Researcher: The target is a stress-response A/B barrel domain-containing protein from Hemiselmis, possibly a single domain of it: MPVKHIVLFKFKADAGDDKISAVKDGLLALKPSLPGILDMSFGATFMHDRAQGYTHALVVDLKDKDALTEYAGNADHVAVITNHIKPNLDAPPLAMDYEF

The starting binder is a nanobody: QVQLVESGGGLVQAGGSLRLACIASGRTDSLGSMAWFRQAPGKEREFVAAISLSLGVTYYGESVKGRFTISRDNAKNTVYLQMNRLKPEDTAVYFCAASWFDYSRKLKPEDADFWGQGTQVTVSS

Structure prediction before any mutation:
């Protein structure tokens, strides 16, 4: 069963565009190296009033739950978290996962 | 913030068993991973075991594989480390760690966002 992996981020108000671009570029670069990734997108919300302070979303379509496990443990993915995501976060991310 | 409190440490003879518990409080619904590390005197912190809180997948350090089991009780926000067939070289302070992110792999100390104060485990020969 394919998996939809959804992550919402609250980035710090002073996180510069270059820092957020590094997050996006690092995450999207994972798709060619991880064949279990069916699709990926990352973007800023344009609807702030209902976003509850979240600023950006990542959506990843994965082949199955095993692919999700491989994605979560991937060294390049972890490097994006450590070097680009964590330093710019204002709150823990919110994550949801479902099969489709 | 998340606070982590370890318990269950103590003195045990070689070949014995102990069960450590780590109770998380605060914003625990934001945690993606929890882990155990240990530090013997004069040594670096060593990875022991980790659990992905969303996927339930577990990981173990080579020196404890087959002897230690990490598990979770969602109702109590508690993670356990069952330590069987203990050896004198298992003597250390055992630390609970947690991260906002779900690391489906062995954790490094820098992956942890929160640390407990530690609980002493002493294995006598």
């Amino acid at each position: 069963m394919p998996v939809k992996h959804i992550v919402l981020f609250k980035f710090k108000a002073d996180a510069g565009d270059d820092k957020i671009s590094a997050v996006k570029d690092g995450l999207l670069a994972l798709k060619p190296s991880l064949p279990g990734i069916l699709d990926m997108s990352f973007g800023a919300t344009f609807m702030h009033d209902r976003a509850q302070g979240y600023t950006h979303a990542l959506v990843v379509d994965l082949k199955d739950k095993d692919a999700l496990t491989e994605y979560a443990g991937n060294a390049d993915h972890v490097a994006v978290i450590t070097n680009h995501i964590k330093p710019n976060l204002d709150a823990p991310p919110l994550a949801m996962d479902y099969e489709f | 913030q998340v606070q982590l409190v370890e318990s269950g440490g103590g003195l045990v003879q070689a070949g014995g068993s102990l069960r450590l518990a780590c109770i998380a409080s605060g914003r625990t619904d934001s945690l993606g991973s929890m882990a155990w590390f240990r530090q013997a005197p004069g040594k670096e912190r060593e990875f022991v075991a980790a659990i992905s809180l969303s996927l339930g997948v577990t990981y173990y350090g080579e020196s404890v594989k087959g002897r230690f089991t990490i598990s979770r009780d969602n109702a109590k926000n508690t993670v356990y480390l069952q330590m069987n067939r203990l050896k004198p070289e298992d003597t250390a302070v055992y630390f609970c760690a947690a991260s906002w992110f779900d690391y489906s792999r062995k954790l490094k100390p820098e992956d942890a966002d929160f640390w407990g104060q530690g609980t002493q485990v002493t294995v006598s020969s």

Where does it sit?

Modeller: Its CDR3 lies against target helix residues A72, V78, I81, I85 and K86 and the loop from L89 to P93. CDR1 meets target P92, and CDR2 meets target T69. Numbering is sequential along each chain, not an antibody scheme. None of these binders has been made or assayed; all structures and outcomes are predictions.

Researcher: Each trial edits the best design so far, the parent. What does D113Q in CDR3 do?

Modeller: It scores level with the parent and is not kept. The aspartate forms a salt bridge with target K86, whereas glutamine only rests against it. That lysine also loses a hydrogen bond with binder Y103 and gains one with the backbone of binder E110, which may compensate.

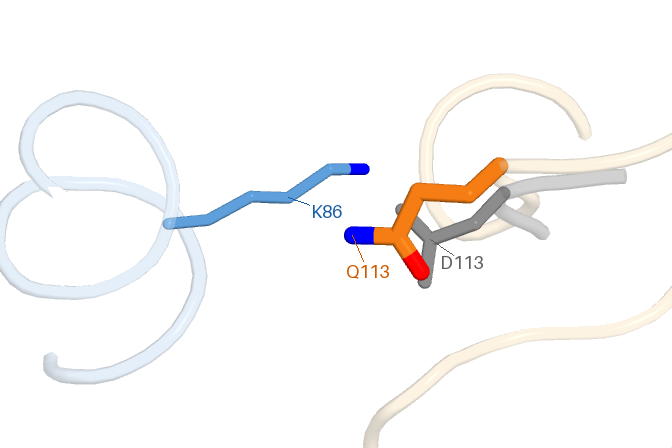
D113Q is shown beside target K86, with the old side chain gray, the new one orange and the target blue. Dashes in these pictures mark polar contacts in a single prediction; some don't hold up in repeat predictions, and the text doesn't count them.

Researcher: And S104K with R105N, also in CDR3?

Modeller: Predicted binding is about unchanged, so the parent stays. The serine touches target A72, and lysine extends that to L68 and T69. Asparagine gives up the arginine's contact with target V78 and just grazes G73. Binder L55 and F101 lose target T69 and I85, respectively. Gains and losses may cancel.

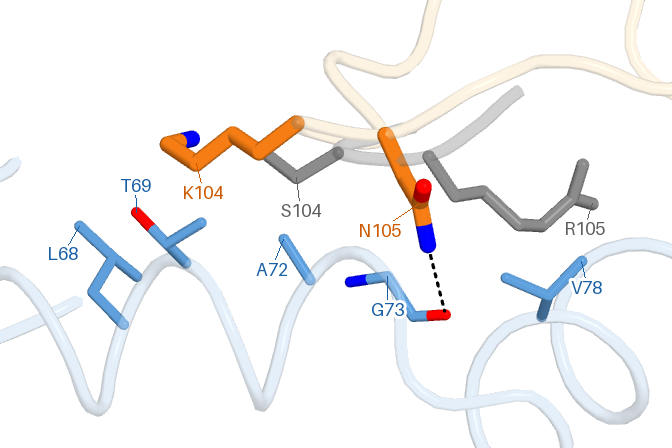
S104K and R105N are shown with target L68, T69, A72, G73 and V78.

Researcher: What about S30T in CDR1 with D113E in CDR3?

Modeller: The pair outperforms the parent in silico, and both edits carry forward. Position 30 still lies against target P92 and position 113 still pairs with target K86, while binder L55 loses target T69. Threonine's extra methyl may suit the proline ring, or glutamate's reach may improve the salt bridge, but this trial cannot separate them.

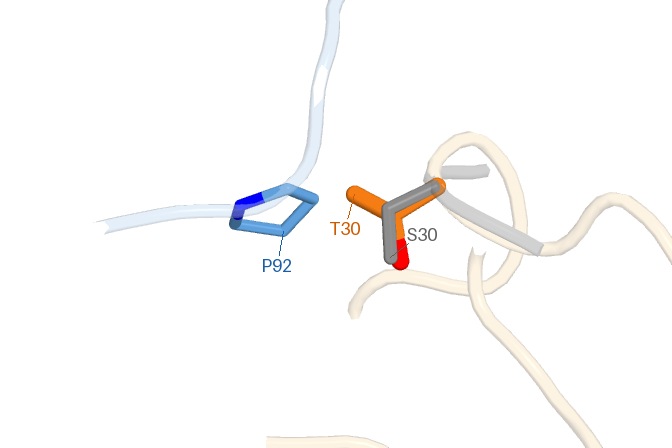
S30T is shown beside target P92.

Researcher: How does E113K fare?

Modeller: It is expected to reduce affinity and is dropped. The salt bridge to target K86 disappears, and the new lysine finds no stable partner, plausibly because like charges repel. Target K86 again trades its hydrogen bond with binder Y103 for one with the binder's E110 backbone.

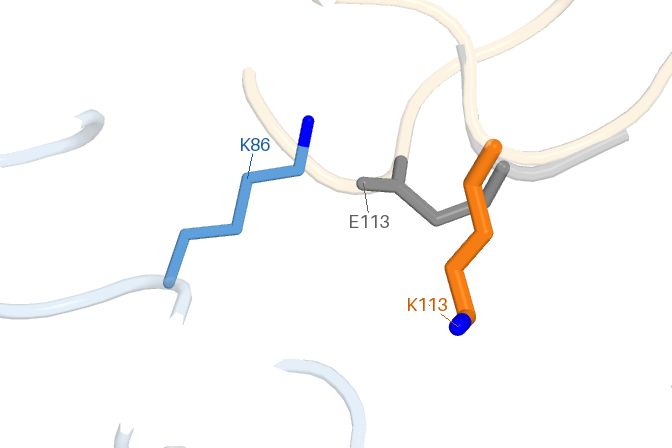
E113K is shown beside target K86.

Researcher: And T30I, in CDR1?

Modeller: That scores below the parent, so threonine stays. Both side chains touch target P92, and the contacts do not explain the difference. Threonine's smaller size or its hydroxyl may matter.

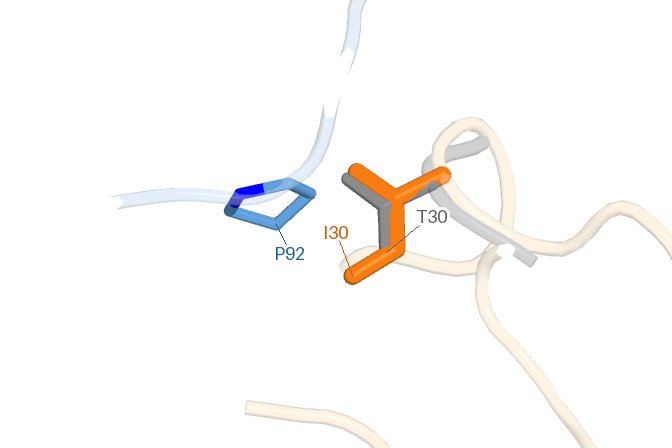
T30I is shown with target P92.

Researcher: What happens with L55T in CDR2?

Modeller: It is predicted to diminish binding and is set aside. In this parent the leucine leans on target L68, while threonine makes no lasting contact. The shorter, more polar side chain probably cannot reach that hydrophobic spot on the helix.

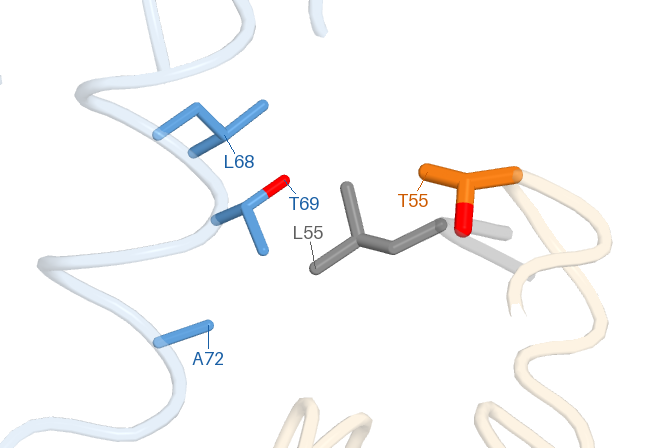
L55T is shown with target L68, T69 and A72.

Researcher: And L107M in CDR3?

Modeller: It scores above the parent and is kept. Neither residue holds a contact with the target, although binder L55 regains target T69. Any effect is presumably indirect, perhaps through how the flexible methionine lets the loops settle.

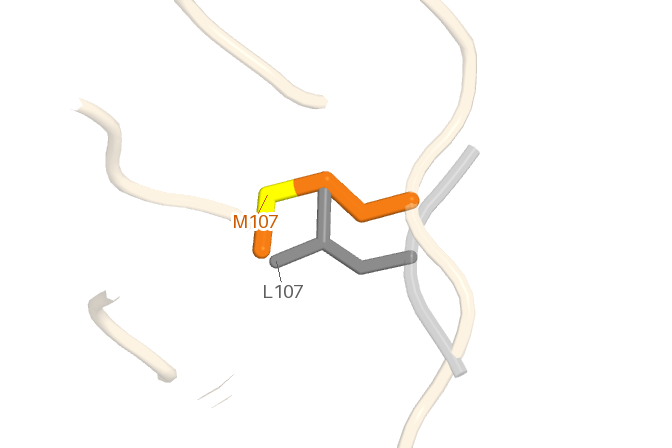
L107M is shown with no target residue near enough to draw.

Researcher: What do D102G and S104P do together in CDR3?

Modeller: They underperform badly in silico, and neither is kept. Glycine loses the aspartate's faint touch on target A72, while proline keeps the serine's A72 contact and adds target G73 and V78. However, binder L55 leaves target L68 and T69, and binder F101 leaves target I85. Glycine loosens a backbone and proline constrains it, so either could distort the loop.

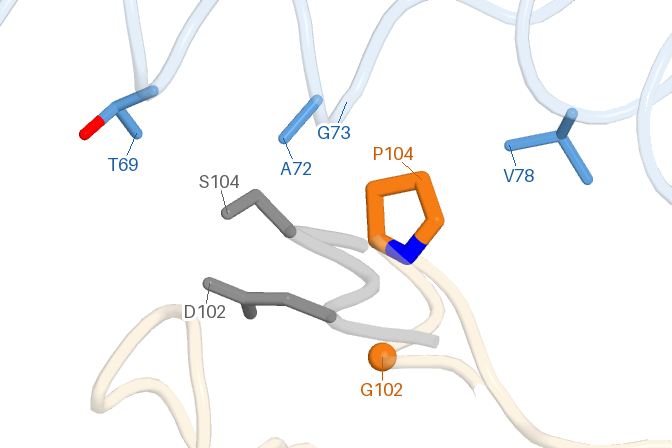
S104P and D102G are shown with target T69, A72, G73 and V78.

Researcher: How about F101W with D111Q, in the same loop?

Modeller: Expected affinity falls sharply, so the parent stands. Tryptophan keeps the phenylalanine's contacts with target I81, I85, K86, L89 and P93, and also reaches F9. Glutamine retains the backbone hydrogen bond to target K86 and adds a hydrogen bond to T82. These added contacts do not explain the drop. The larger ring may crowd the hydrophobic patch, or losing a negative charge near the lysine may cost.

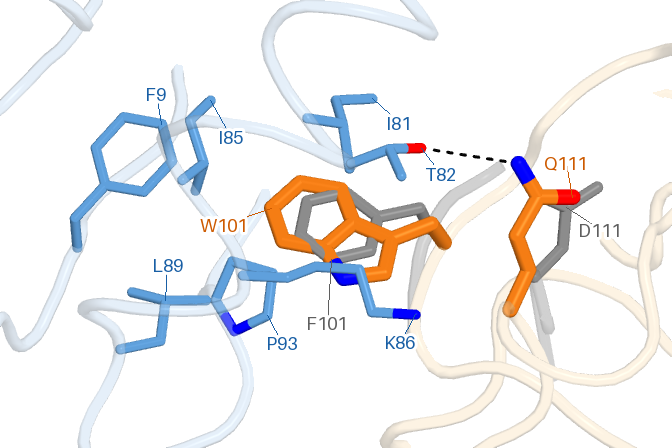
F101W and D111Q are shown with target F9, I81, T82, I85, K86, L89 and P93.

Researcher: And V57F in CDR2?

Modeller: It scores below the parent and is discarded. Valine only brushes target T69, whereas phenylalanine sits against it, and binder Y103 gains a backbone hydrogen bond with target G73. But binder L55 loses target L68, suggesting that the ring displaces a useful neighbour.

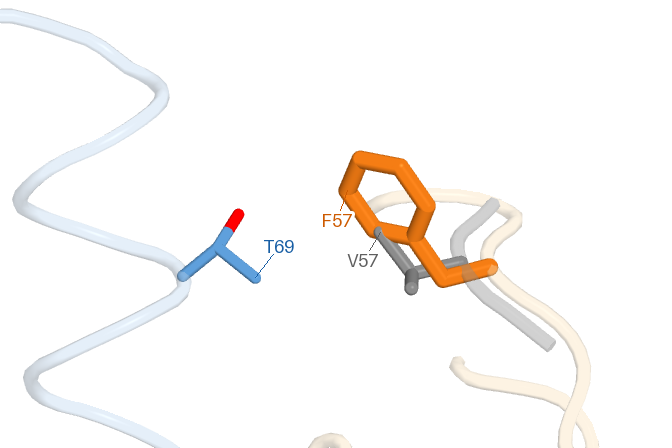
V57F is shown beside target T69.

Researcher: Back in CDR3, what does E113Q do?

Modeller: It is predicted to diminish binding greatly, so glutamate stays. The salt bridge to target K86 becomes a glancing contact, and the lysine again swaps binder Y103 for the binder's E110 backbone. Glutamine is nearly the same shape as glutamate, which points to charge. Since D113Q is neutral in the starting design, the value of that charge seems to depend on reach or on the surrounding sequence.

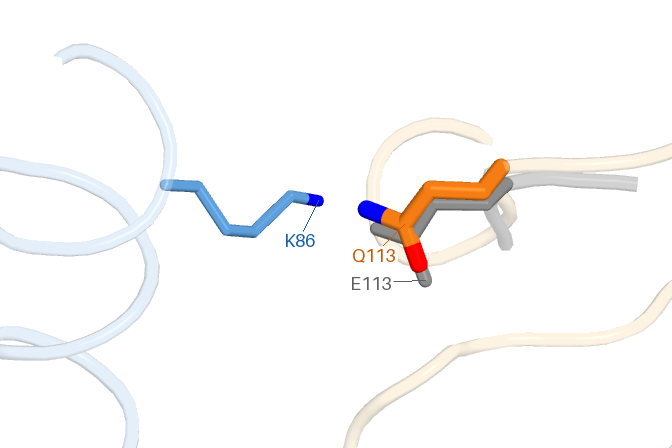
E113Q is shown beside target K86.

Researcher: And E113Y?

Modeller: This edit scores far below the parent and is dropped. Tyrosine lies against target K86 with no salt bridge. The lysine gains the bond to the binder's E110 backbone but loses those to binder Y103 and D111. Aromatic packing appears a poor substitute for this polar network.

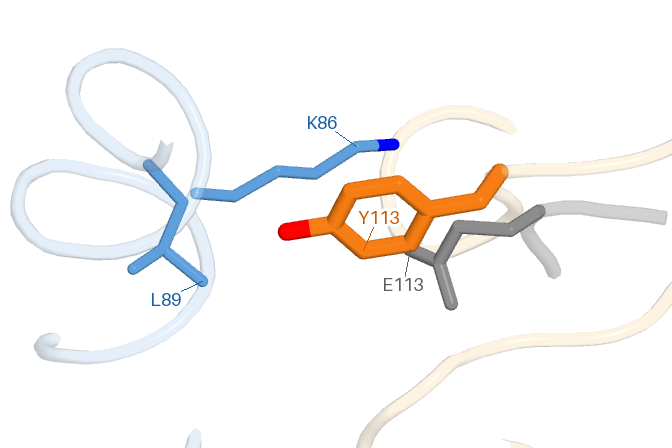
E113Y is shown with target K86 and L89.

Researcher: What about D102R in CDR3?

Modeller: It is expected to enhance affinity and joins the parent. Where aspartate hardly reaches target A72, arginine forms a salt bridge with D97 on a target strand. Binder S104 also gains hydrogen bonds to the backbones of target T69 and A72, though binder L55 loses T69. A long, positive side chain probably suits the acidic partner and may help seat the loop against the helix.

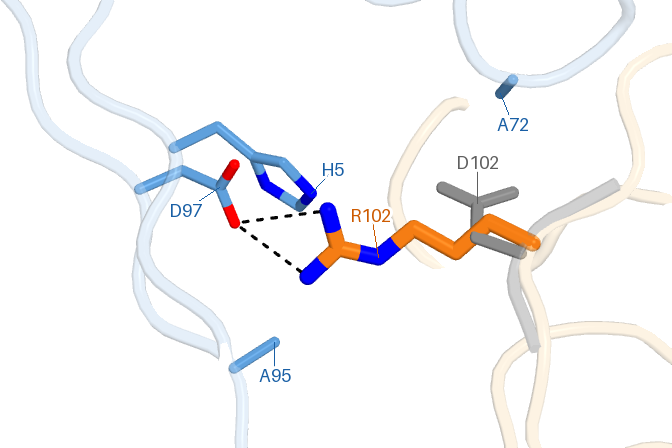
D102R is shown with target H5, A72, A95 and D97.

Researcher: Next door, how does Y103D fare?

Modeller: In silico it underperforms by a wide margin, and tyrosine is retained. Aspartate still touches target V78 but lacks the hydrogen bond to K86. Binder S104 loses its hold on target T69, and binder L55 loses target L68. The tyrosine likely spans a gap that a short acid cannot, while bracing its neighbours.

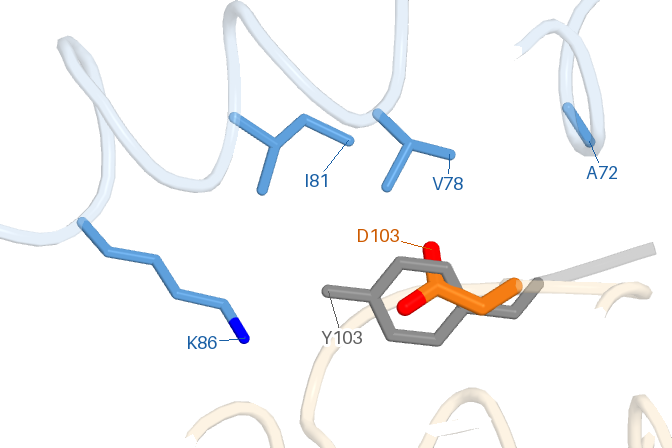
Y103D is shown with target A72, V78, I81 and K86.

Researcher: And W100H with S104N, both in CDR3?

Modeller: Together they are predicted to diminish binding severely, and both are dropped. In the parent, tryptophan covers target L89, A91, P92 and P93, and serine hydrogen-bonds to target T69 and A72. The variant cannot be placed reliably on the target, so its contacts are unknown. Losing the broad nonpolar ring is a plausible cause, but either edit could be responsible.

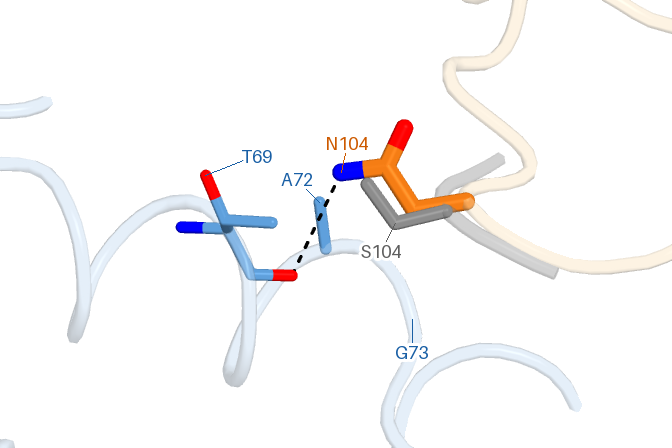
S104N is shown with target T69, A72 and G73.

Researcher: What of T30N in CDR1 with R102K in CDR3?

Modeller: The pair scores far below the parent and is not kept. Asparagine still meets target P92 and lysine still pairs with target D97, so the contacts leave the loss unexplained. Arginine's broader hydrogen-bonding group or threonine's methyl may be missed.

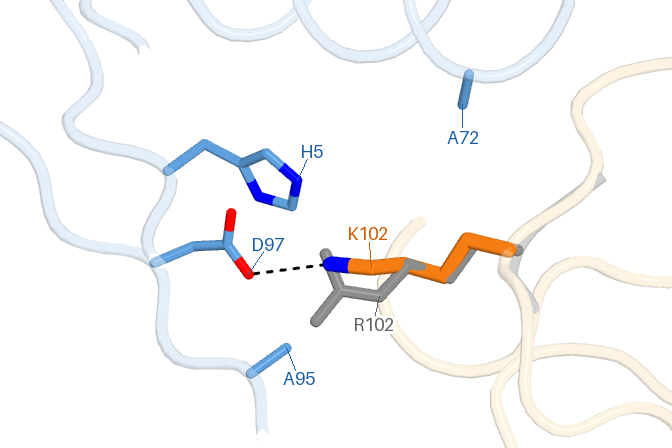
R102K is shown with target H5, A72, A95 and D97.

Researcher: Which design is best overall?

Modeller: The one carrying S30T, D102R, L107M and D113E. It far outperforms the start in silico, and its interface is predicted with confidence. Its sequence is: QVQLVESGGGLVQAGGSLRLACIASGRTDTLGSMAWFRQAPGKEREFVAAISLSLGVTYYGESVKGRFTISRDNAKNTVYLQMNRLKPEDTAVYFCAASWFRYSRKMKPEDAEFWGQGTQVTVSS

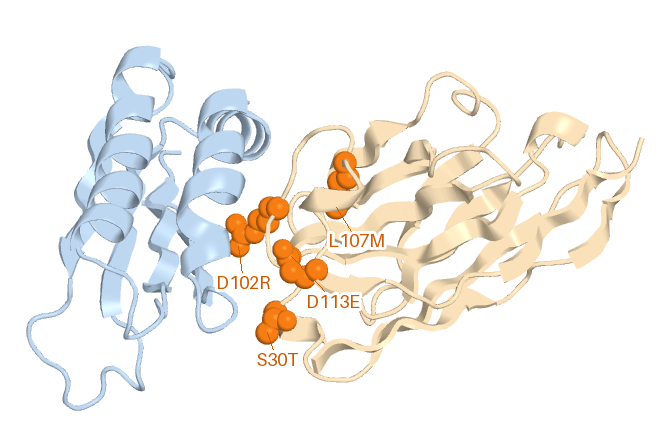
The whole final complex is shown with the target pale blue, the binder pale orange and the side chains that differ from the start as orange spheres.

Researcher: So what does this target want from a binder?

Modeller: The predictions favor an aromatic CDR3 core. Binder W100 covers the target's L89 to P93 loop, binder F101 sits among target I81, I85 and L89, and binder Y103 links target V78 and K86. Around that core they favor long, complementary charges: arginine at 102 for target D97, and glutamate at 113 for target K86, which the binder's D111 backbone also holds. In supporting roles they favor threonine at 30 against target P92, leucine at 55 against target L68, serine at 104 along the helix backbone, and methionine at 107 away from direct contact.

They argue against replacing that glutamate with a neutral or positive residue, putting short polar residues at 55 or 103, and adding hydrophobic bulk at 30 or 57. Less certainly, because those edits come in pairs, they discourage resizing the rings at 100 and 101 or putting glycine at 102 and proline at 104. Extra contacts alone do not ensure better predicted binding.